# Fitting a nanobody to a helical surface of a phage XkdN-like protein

A protein surface that mixes nonpolar side chains with charged ones poses a double problem. A binder gains by covering the nonpolar parts, but it must repay the neighboring polar groups for the water they lose. The site considered here, on a phage XkdN-like protein from an unclassified Veillonella, is of this kind: its helices display leucine, methionine and phenylalanine among charged residues, and its loops carry aspartates.

The target sequence is: MAKVTLEQLLEKKLADGFKSVDVPVESLGGEITIVKQPLTTVIRLLDDSGADVTMSERMAQMAELIYTCVPLFKNKELQAKYECAEPYDVVFKVLDDNLGDIETIANAIFGLYGMDDGELLKK

The binder is a nanobody with this starting sequence: QVQLQESGGGLVQAGGSLRLSCVASGRIPRSNTMVWFRQAPGKERKFVAAIWFGKTKYAESVKGRFTISRDNAKNTVHLQMNSLKPEDTAVYYCHSKSLLGVNQYWGKGTQVTVSS

The predicted pose of the binder on its target:
């Protein structure tokens, strides 16, 4: 297995800005775009979490994660349509409290960071 | 759809060690919380240990003696049980819970018996 060289890293093109993917959402009958945010943002959301948190805590964390990573949900006209008291409310209201769709989007976001294991949560 | 299968139980003398394994028959998202429970005869099922993205939680009665770990590549969860006591005698169950609990799966359990 060949080692990565400094020359390879210096020649590596910098990302244009951010990685994004489209996620099928059953309750919406279409796809939404999720966008990778700075890693520190995602880690902070997970730091207040653990292996034994309440459903309410987990839902709040997932709503914040989704809001942070889904550009459509940041639209103020959309938030006004659904009468959101707080920005994160848009996640629950637009998805009609569909827990399955919320989990689907959250898991897709985790996929953007390679969080397929617990290594990011170790020190 | 997904089935969990525990193994590694058996009879062991007090002070001994056992390593339990839990293997899933299908893919379990890495974001699922994996949990060990145990149930002694005539008692309610009790929490033992949980793991979620490398974070762990233990029941106070097993802290320092038991270690939960997860191998996502092998779709396997382990419970290393050291310094076993007769009160650890129980059927041990593996449990998987999705982020919001939409999908939950239970294993059928494996018997651990600790003799004095």
């Amino acid at each position: 297995m060949a080692k990565v060289t400094l020359e390879q890293l210096l020649e590596k093109k910098l990302a244009d800005g951010f990685k994004s993917v489209d996620v099928p959402v059953e309750s919406l009958g279409g796809e939404i775009t999720i966008v990778k945010q700075p890693l520190t943002t995602v880690i902070r959301l997970l730091d207040d979490s653990g292996a034994d948190v309440t459903m309410s805590e987990r839902m709040a964390q997932m709503a914040e994660l989704i809001y942070t990573c889904v550009p459509l949900f940041k639209n103020k006209e959309l938030q006004a349509k659904y009468e959101c008291a707080e920005p994160y409310d848009v996640v629950f209201k637009v998805l009609d409290d569909n827990l399955g769709d919320i989990e689907t989007i959250a898991n897709a976001i985790f996929g953007l960071y390679g969080m397929d294991d617990g290594e990011l949560l170790k020190k | 759809q997904v089935q969990l299968q525990e193994s590694g139980g058996g009879l062991v003398q007090a002070g001994g060690s056992l390593r339990l394994s839990c293997v899933a028959s299908g893919r379990i998202p890495r974001s699922n919380t994996m949990v060990w429970f145990r149930q002694a005869p005539g008692k309610e099922r009790k929490f033992v240990a949980a793991i979620w993205f490398g974070k762990t939680k233990y029941a106070e009665s097993v802290k320092g003696r038991f270690t939960i770990s997860r191998d996502n590549a092998k779709n396997t969860v382990h419970l290393q049980m050291n310094s076993l006591k007769p009160e650890d005698t129980a059927v041990y169950y593996c449990h998987s819970k999705s982020l919001l609990g939409v999908n939950q799966y239970w294993g059928k359990g494996t018997q651990v018996t600790v003799s004095s």

Numbering runs sequentially along each chain and follows no antibody scheme. Every structure here is computed, and every effect reflects how a model rates the predicted interface, with nothing measured.

At the start, the binder's CDR3 lays Leu99, Leu100 and Val102 against the helices, while Ser98 and the loop's backbone hydrogen-bond to target Glu103. In CDR2, Trp52 lies against target Leu46, Arg58 and the loop from Ser49 to Ala51. In CDR1, Ser31 hydrogen-bonds to target Asn107. Each mutant is made from and compared with the reference, meaning the best design so far.

With leucine in place of Phe53 in CDR2, predicted affinity is essentially unchanged. The phenylalanine rests on target Phe110 and Met115, whereas the leucine keeps only Phe110, and binder Trp52 loses its contact with target Gly50. An aromatic ring seems unnecessary here when another nonpolar group meets Phe110. The starting design remains the reference.

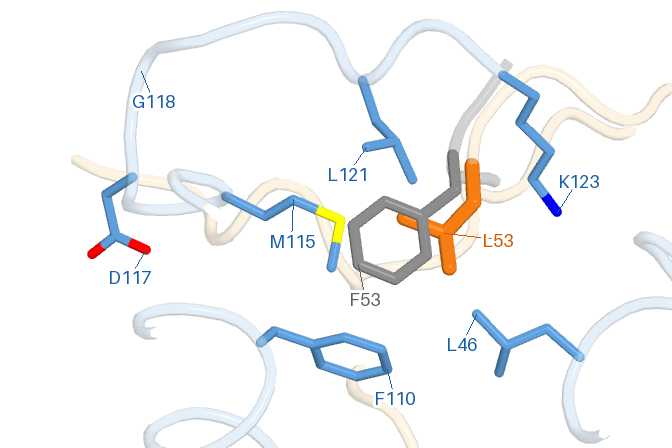
Leucine (orange, new) in place of Phe53 (gray, old), with target residues in blue, including Leu46, Phe110 and Met115. These views use one predicted model apiece and draw its polar contacts as dashes; only those that persist from model to model count as bonds in the text.

Glycine in place of Arg30 in CDR1 increases predicted affinity. The arginine only grazes target Met115, Asp116 and Asp117, and the glycine stays marginally in touch with the first two. Binder Trp52 again loses target Gly50, so the contacts do not explain the gain. Glycine may let the loop adopt a more comfortable backbone conformation. This mutant becomes the reference.

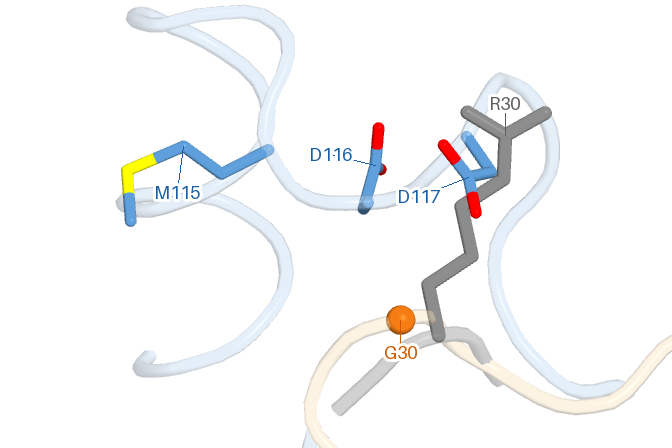
Glycine in place of Arg30, with target Met115, Asp116 and Asp117.

Threonine in place of Ser31 is expected to hurt. Both residues hydrogen-bond to target Asn107 and touch Phe110, so the differences lie elsewhere. Binder Lys55 trades a salt bridge with target Asp47 for contact with Gly50, and a backbone hydrogen bond to target Glu103 passes from binder Val102 to binder Leu99. The added methyl group may nudge the way the nanobody sits. Serine stays.

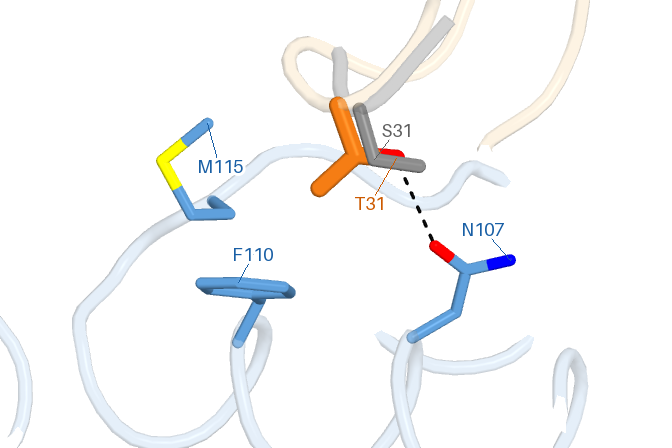
Threonine in place of Ser31, with target Asn107, Phe110 and Met115.

With asparagine in place of Ser98 in CDR3, predicted affinity falls sharply. The serine hydrogen-bonds to target Glu103, but the mutant cannot be placed reliably on the target. Asparagine can also donate hydrogen bonds, which suggests that the small size and short reach of serine matter as well as its polarity.

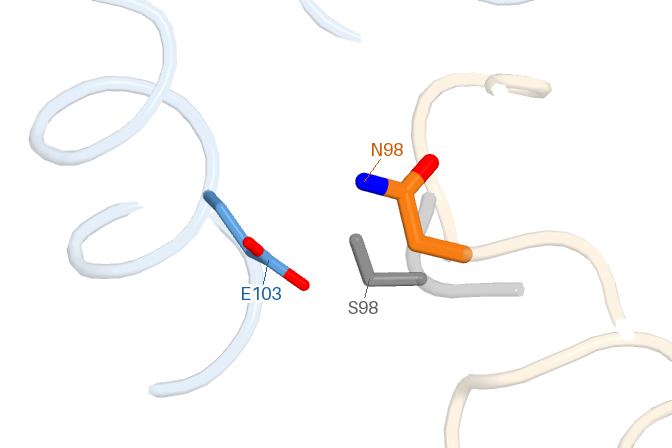
Asparagine in place of Ser98, with target Glu103.

Valine in place of Arg27 in CDR1 leaves predicted affinity about level. The arginine lies against target Glu119 and forms a salt bridge with it, while the valine merely brushes target Asp117, Gly118 and Leu121. The ion pair apparently contributes little, as is common where water competes for both charges. The swap is not kept.

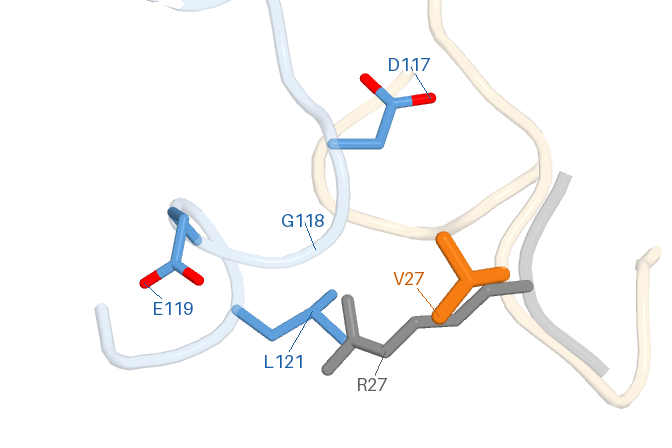
Valine in place of Arg27, with target Asp117, Gly118, Glu119 and Leu121.

Leucine in place of Thr33, also in CDR1, is expected to reduce affinity. The threonine hardly reaches target Ala51 and Arg58, and the leucine makes firmer contact with Ala51. That added contact does not account for the loss, though the larger side chain might crowd the neighboring binder loops. Threonine is retained.

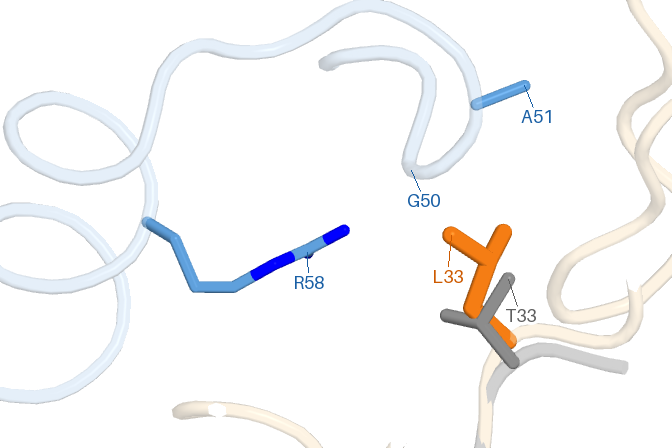
Leucine in place of Thr33, with target Gly50, Ala51 and Arg58.

When leucine stands in place of Ser31, predicted affinity decreases greatly. The model finds no dependable arrangement for the complex. Leucine lacks a hydroxyl to offer target Asn107 and needs much more room beside Phe110. Together with the milder result for threonine, this points to a preference for a small polar side chain.

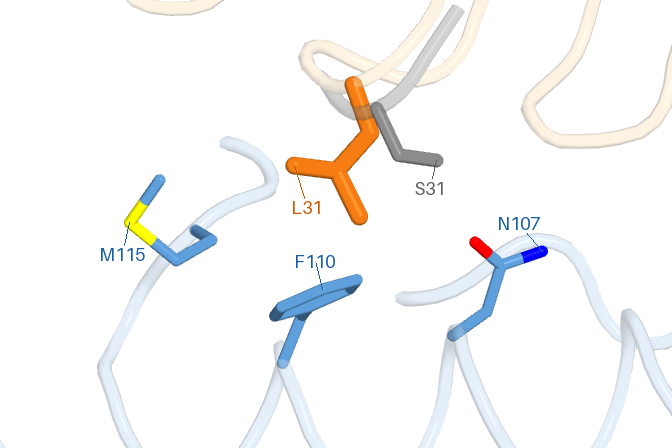
Leucine in place of Ser31, with target Asn107, Phe110 and Met115.

Isoleucine in place of Asn103 in the binder's CDR3 is expected to hurt severely. The asparagine makes only glancing contact with target Glu103, yet the mutant's position on the target becomes uncertain. Direct contacts cannot explain so large an effect. One possibility is that a branched nonpolar residue distorts the adjoining backbone, which hydrogen-bonds to that glutamate.

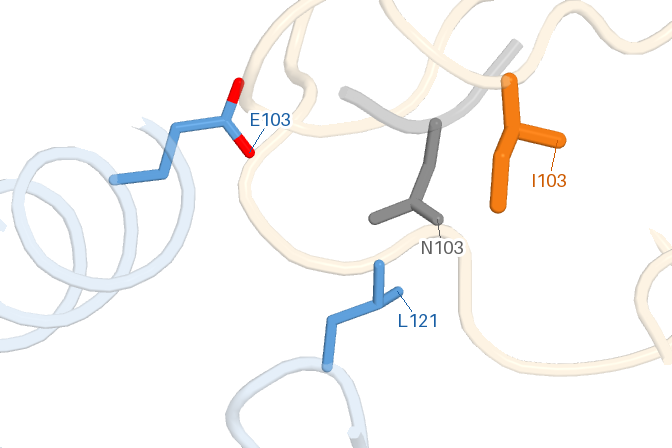
Isoleucine in place of Asn103, with the mutant laid onto the reference's pose and target Glu103 and Leu121 drawn.

With glutamate in place of Ser98, predicted affinity falls steeply. No trustworthy binding geometry emerges. The swap would replace a hydrogen-bond donor to target Glu103 with a second carboxylate, so repulsion probably adds to the cost of a longer side chain.

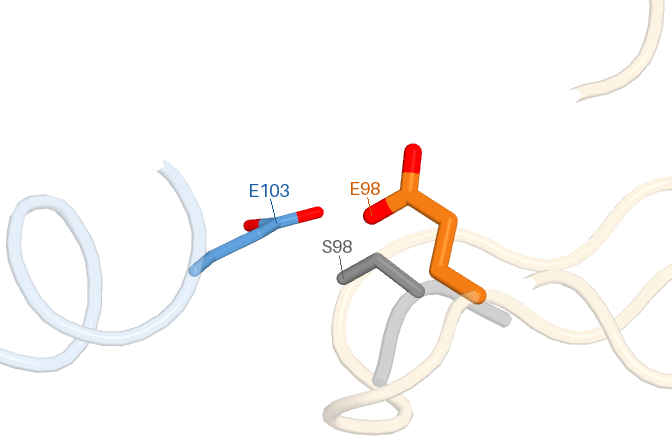
Glutamate in place of Ser98, with target Glu103.

Arginine in place of Ser98 is expected to reduce affinity greatly. Although its charge complements target Glu103, the model cannot settle on a complex. Neutral, negative and positive replacements thus fare alike, and all are larger than serine. The simplest inference is that this position has room for little more than a hydroxyl group. Ser98 stays in the reference.

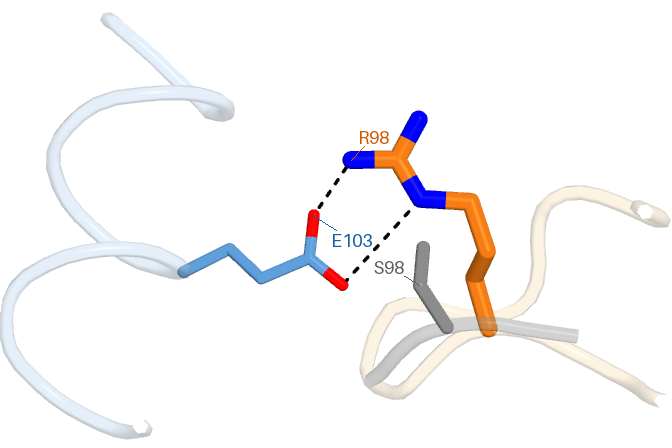
Arginine in place of Ser98, with target Glu103.

Phenylalanine in place of Ile51 in CDR2 brings a large decrease in predicted affinity. The isoleucine scarcely meets target Ala51, and the mutant gives no reliable contacts to compare. This position usually faces the core of a nanobody, so a bulky ring may disturb the support for neighboring Trp52.

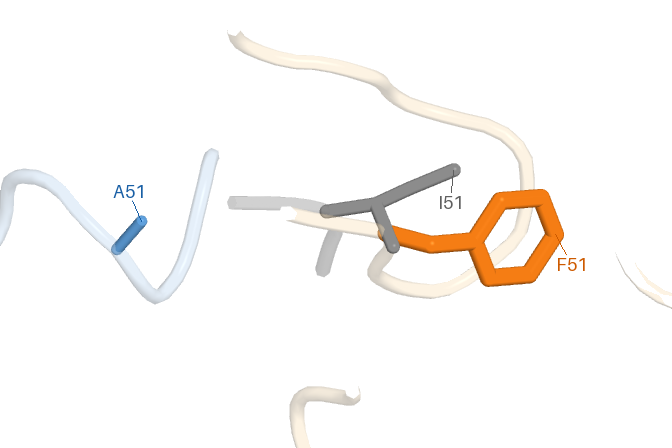
Phenylalanine in place of Ile51, with target Ala51.

The next mutant combines lysine in place of Pro29, aspartate in place of Ala50, leucine in place of Phe53 and threonine in place of Leu100, and its predicted affinity falls a long way. The binder shifts on the target. Lys29, like the proline, makes only slight contact. Asp50 reaches further than alanine, touching target Gly50 and hydrogen-bonding to the backbone of Ala51. Leu53 keeps target Phe110 but gives up Leu46 and Met115.

In CDR3, Thr100 adds a hydrogen bond to target Glu103 but loses the leucine's contacts with target Met55, Arg58 and Ile102. The backbone bonds from binder Gly101 and Val102 to Glu103 disappear, as does the contact of Trp52 with target Ala51. Loss of the leucine's broad nonpolar fit is a plausible cause, but it cannot be separated from the other swaps. The reference is unchanged.

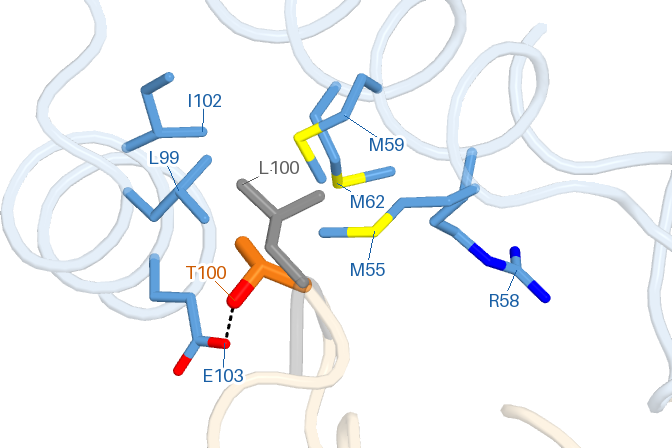
Threonine in place of Leu100, with target Met55, Arg58, Met59, Met62, Leu99, Ile102 and Glu103.

With tyrosine in place of Gly54 in CDR2, predicted affinity rises. The glycine has no consistent partner, whereas the tyrosine lies on target Leu46 and hydrogen-bonds to both the backbone and the side chain of Asp47. A ring tipped with a hydroxyl appears well suited to this pairing of a nonpolar residue and an acid. Binder Lys55 exchanges its salt bridge with Asp47 for a bond to that residue's backbone and touches target Gly50, while binder Arg27 gains contact with target Gly118. The new reference carries Gly30 and Tyr54.

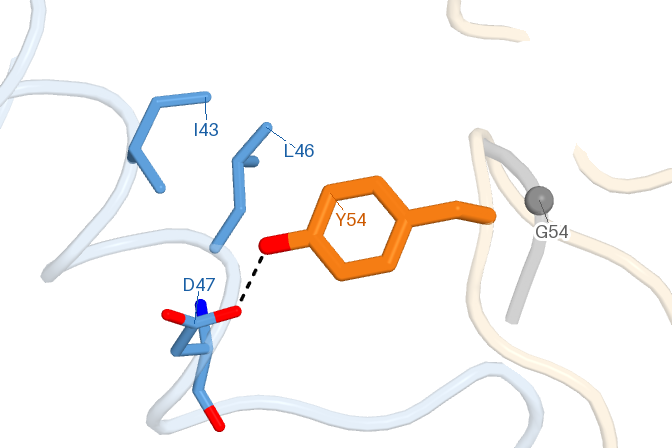
Tyrosine in place of Gly54, with target Ile43, Leu46 and Asp47.

Another mutant combines threonine in place of Ser31, glutamate in place of Met34, leucine in place of Phe53 and aspartate in place of Lys57, and its predicted affinity increases. Thr31 preserves the serine's contacts with target Asn107 and Phe110. Position 34 has no stable contact before or after, and Leu53 holds target Phe110 and Met115 while releasing Leu46. Where Lys57 only skirts target Ala51 and Asp52, Asp57 settles against Gly50 and Ala51 and hydrogen-bonds to the backbone of Ala51 and Asp52.

Elsewhere, binder Gly30 forms a hydrogen bond with target Asp116, backbone to backbone. Framework Phe47 meets target Asp52, Tyr54 reaches target Ile43, and Lys55 loses its bond to the backbone of target Asp47. Asp57 is an attractive explanation, because a carboxylate pairs well with backbone NH groups and because, in earlier references, Thr31 alone was unfavorable and Leu53 alone was neutral. No mutant isolates Asp57 or Glu34, however, so the gain belongs to the set. All four swaps enter the reference.

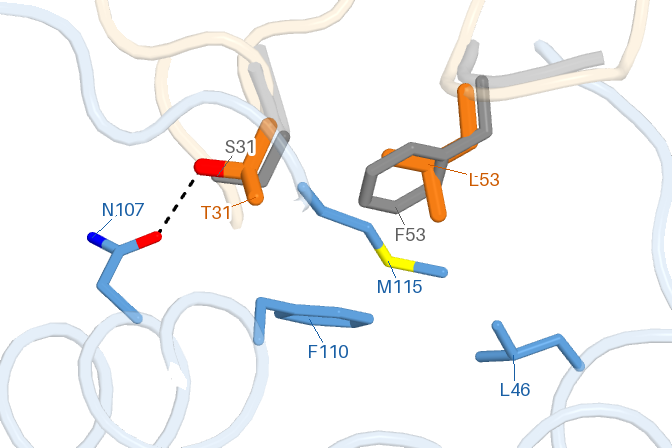
Leucine in place of Phe53 and threonine in place of Ser31, with target Leu46, Asn107, Phe110 and Met115.

Phenylalanine in place of the binder's Leu99 is expected to hurt badly. The leucine nestles among target Met62, Glu103, Ala106 and Phe110, and with phenylalanine the model no longer places the binder with any certainty. Both side chains are nonpolar, so shape is the likely difficulty: the space may not admit a larger, rigid ring. Leucine stays.

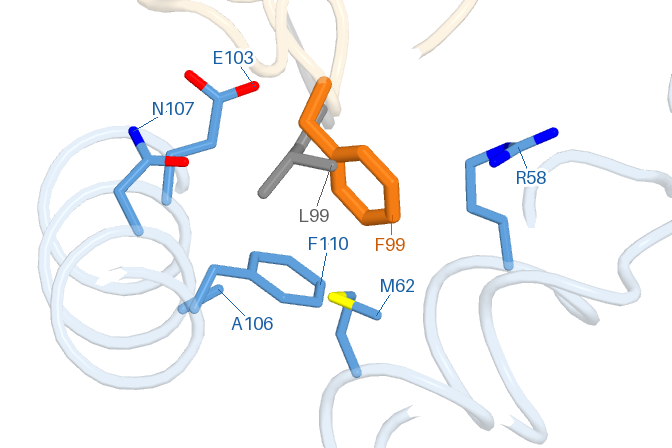
Phenylalanine in place of binder Leu99, with target Arg58, Met62, Glu103, Ala106, Asn107 and Phe110.

With tyrosine in place of Gly26, serine in place of Thr31, serine in place of Thr33 and phenylalanine in place of binder Leu99, predicted affinity decreases sharply. In the reference, Gly26 has no regular partner, Thr31 engages target Asn107 and Phe110, and Thr33 lies at the fringe of target Ala51 and Arg58. The mutant's own contacts are too uncertain to read. Phe99 causes a large loss by itself and could account for this one, leaving the effects of the CDR1 swaps unknown. None is kept.

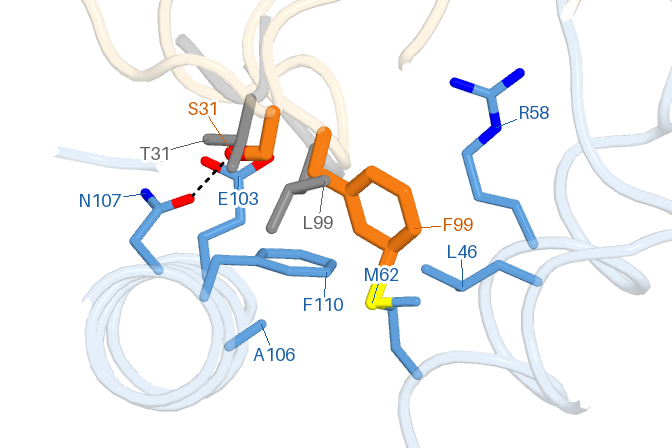
Phenylalanine in place of binder Leu99 and serine in place of Thr31, with target residues including Met62, Glu103, Ala106, Asn107 and Phe110.

The best design overall carries Gly30, Thr31, Glu34, Leu53, Tyr54 and Asp57. Its predicted affinity is far above that of the starting design, and its interface is modelled with confidence.

Its sequence is: QVQLQESGGGLVQAGGSLRLSCVASGRIPGTNTEVWFRQAPGKERKFVAAIWLYKTDYAESVKGRFTISRDNAKNTVHLQMNSLKPEDTAVYYCHSKSLLGVNQYWGKGTQVTVSS

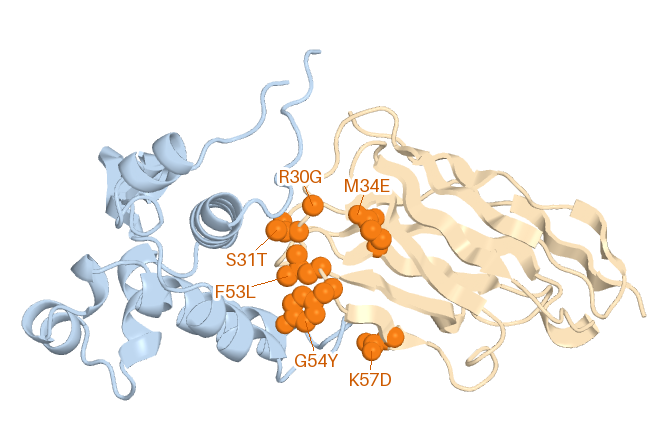
The whole final complex, with the target pale blue, the binder pale orange and the side chains that differ from the start as orange spheres.

Against this target, the predictions favor a CDR3 that surrounds target Glu103 with hydrogen bonds, from a small serine at position 98 and from the backbone of residues 100 to 102. Aliphatic side chains cover the helices alongside it. Binder Leu99 fits among target Met62, Ala106 and Phe110, binder Leu100 spans target Arg58, Met59, Leu99 and Ile102, and binder Val102 adds to the cover on target Leu99.

In CDR2, the favored arrangement has Trp52 against target Leu46, Ala51 and Arg58, either leucine or phenylalanine at 53 against target Phe110, and tyrosine at 54 to serve both Leu46 and Asp47. Binder Lys55 and Asp57 bond to the target backbone between Leu46 and Asp52, although the aspartate is supported only as part of a combination. In CDR1, the predictions favor glycine at 30 and a small hydroxyl-bearing residue at 31 facing target Asn107, while the salt bridge from Arg27 appears dispensable.

The predictions argue against larger side chains at binder positions 98 and 99, even when charge or hydrophobicity seems to match, and against leucine at 31 or 33. They also favor leaving Ile51 and Asn103 alone, since the swaps tried there are expected to be very costly even though these residues hardly touch the target.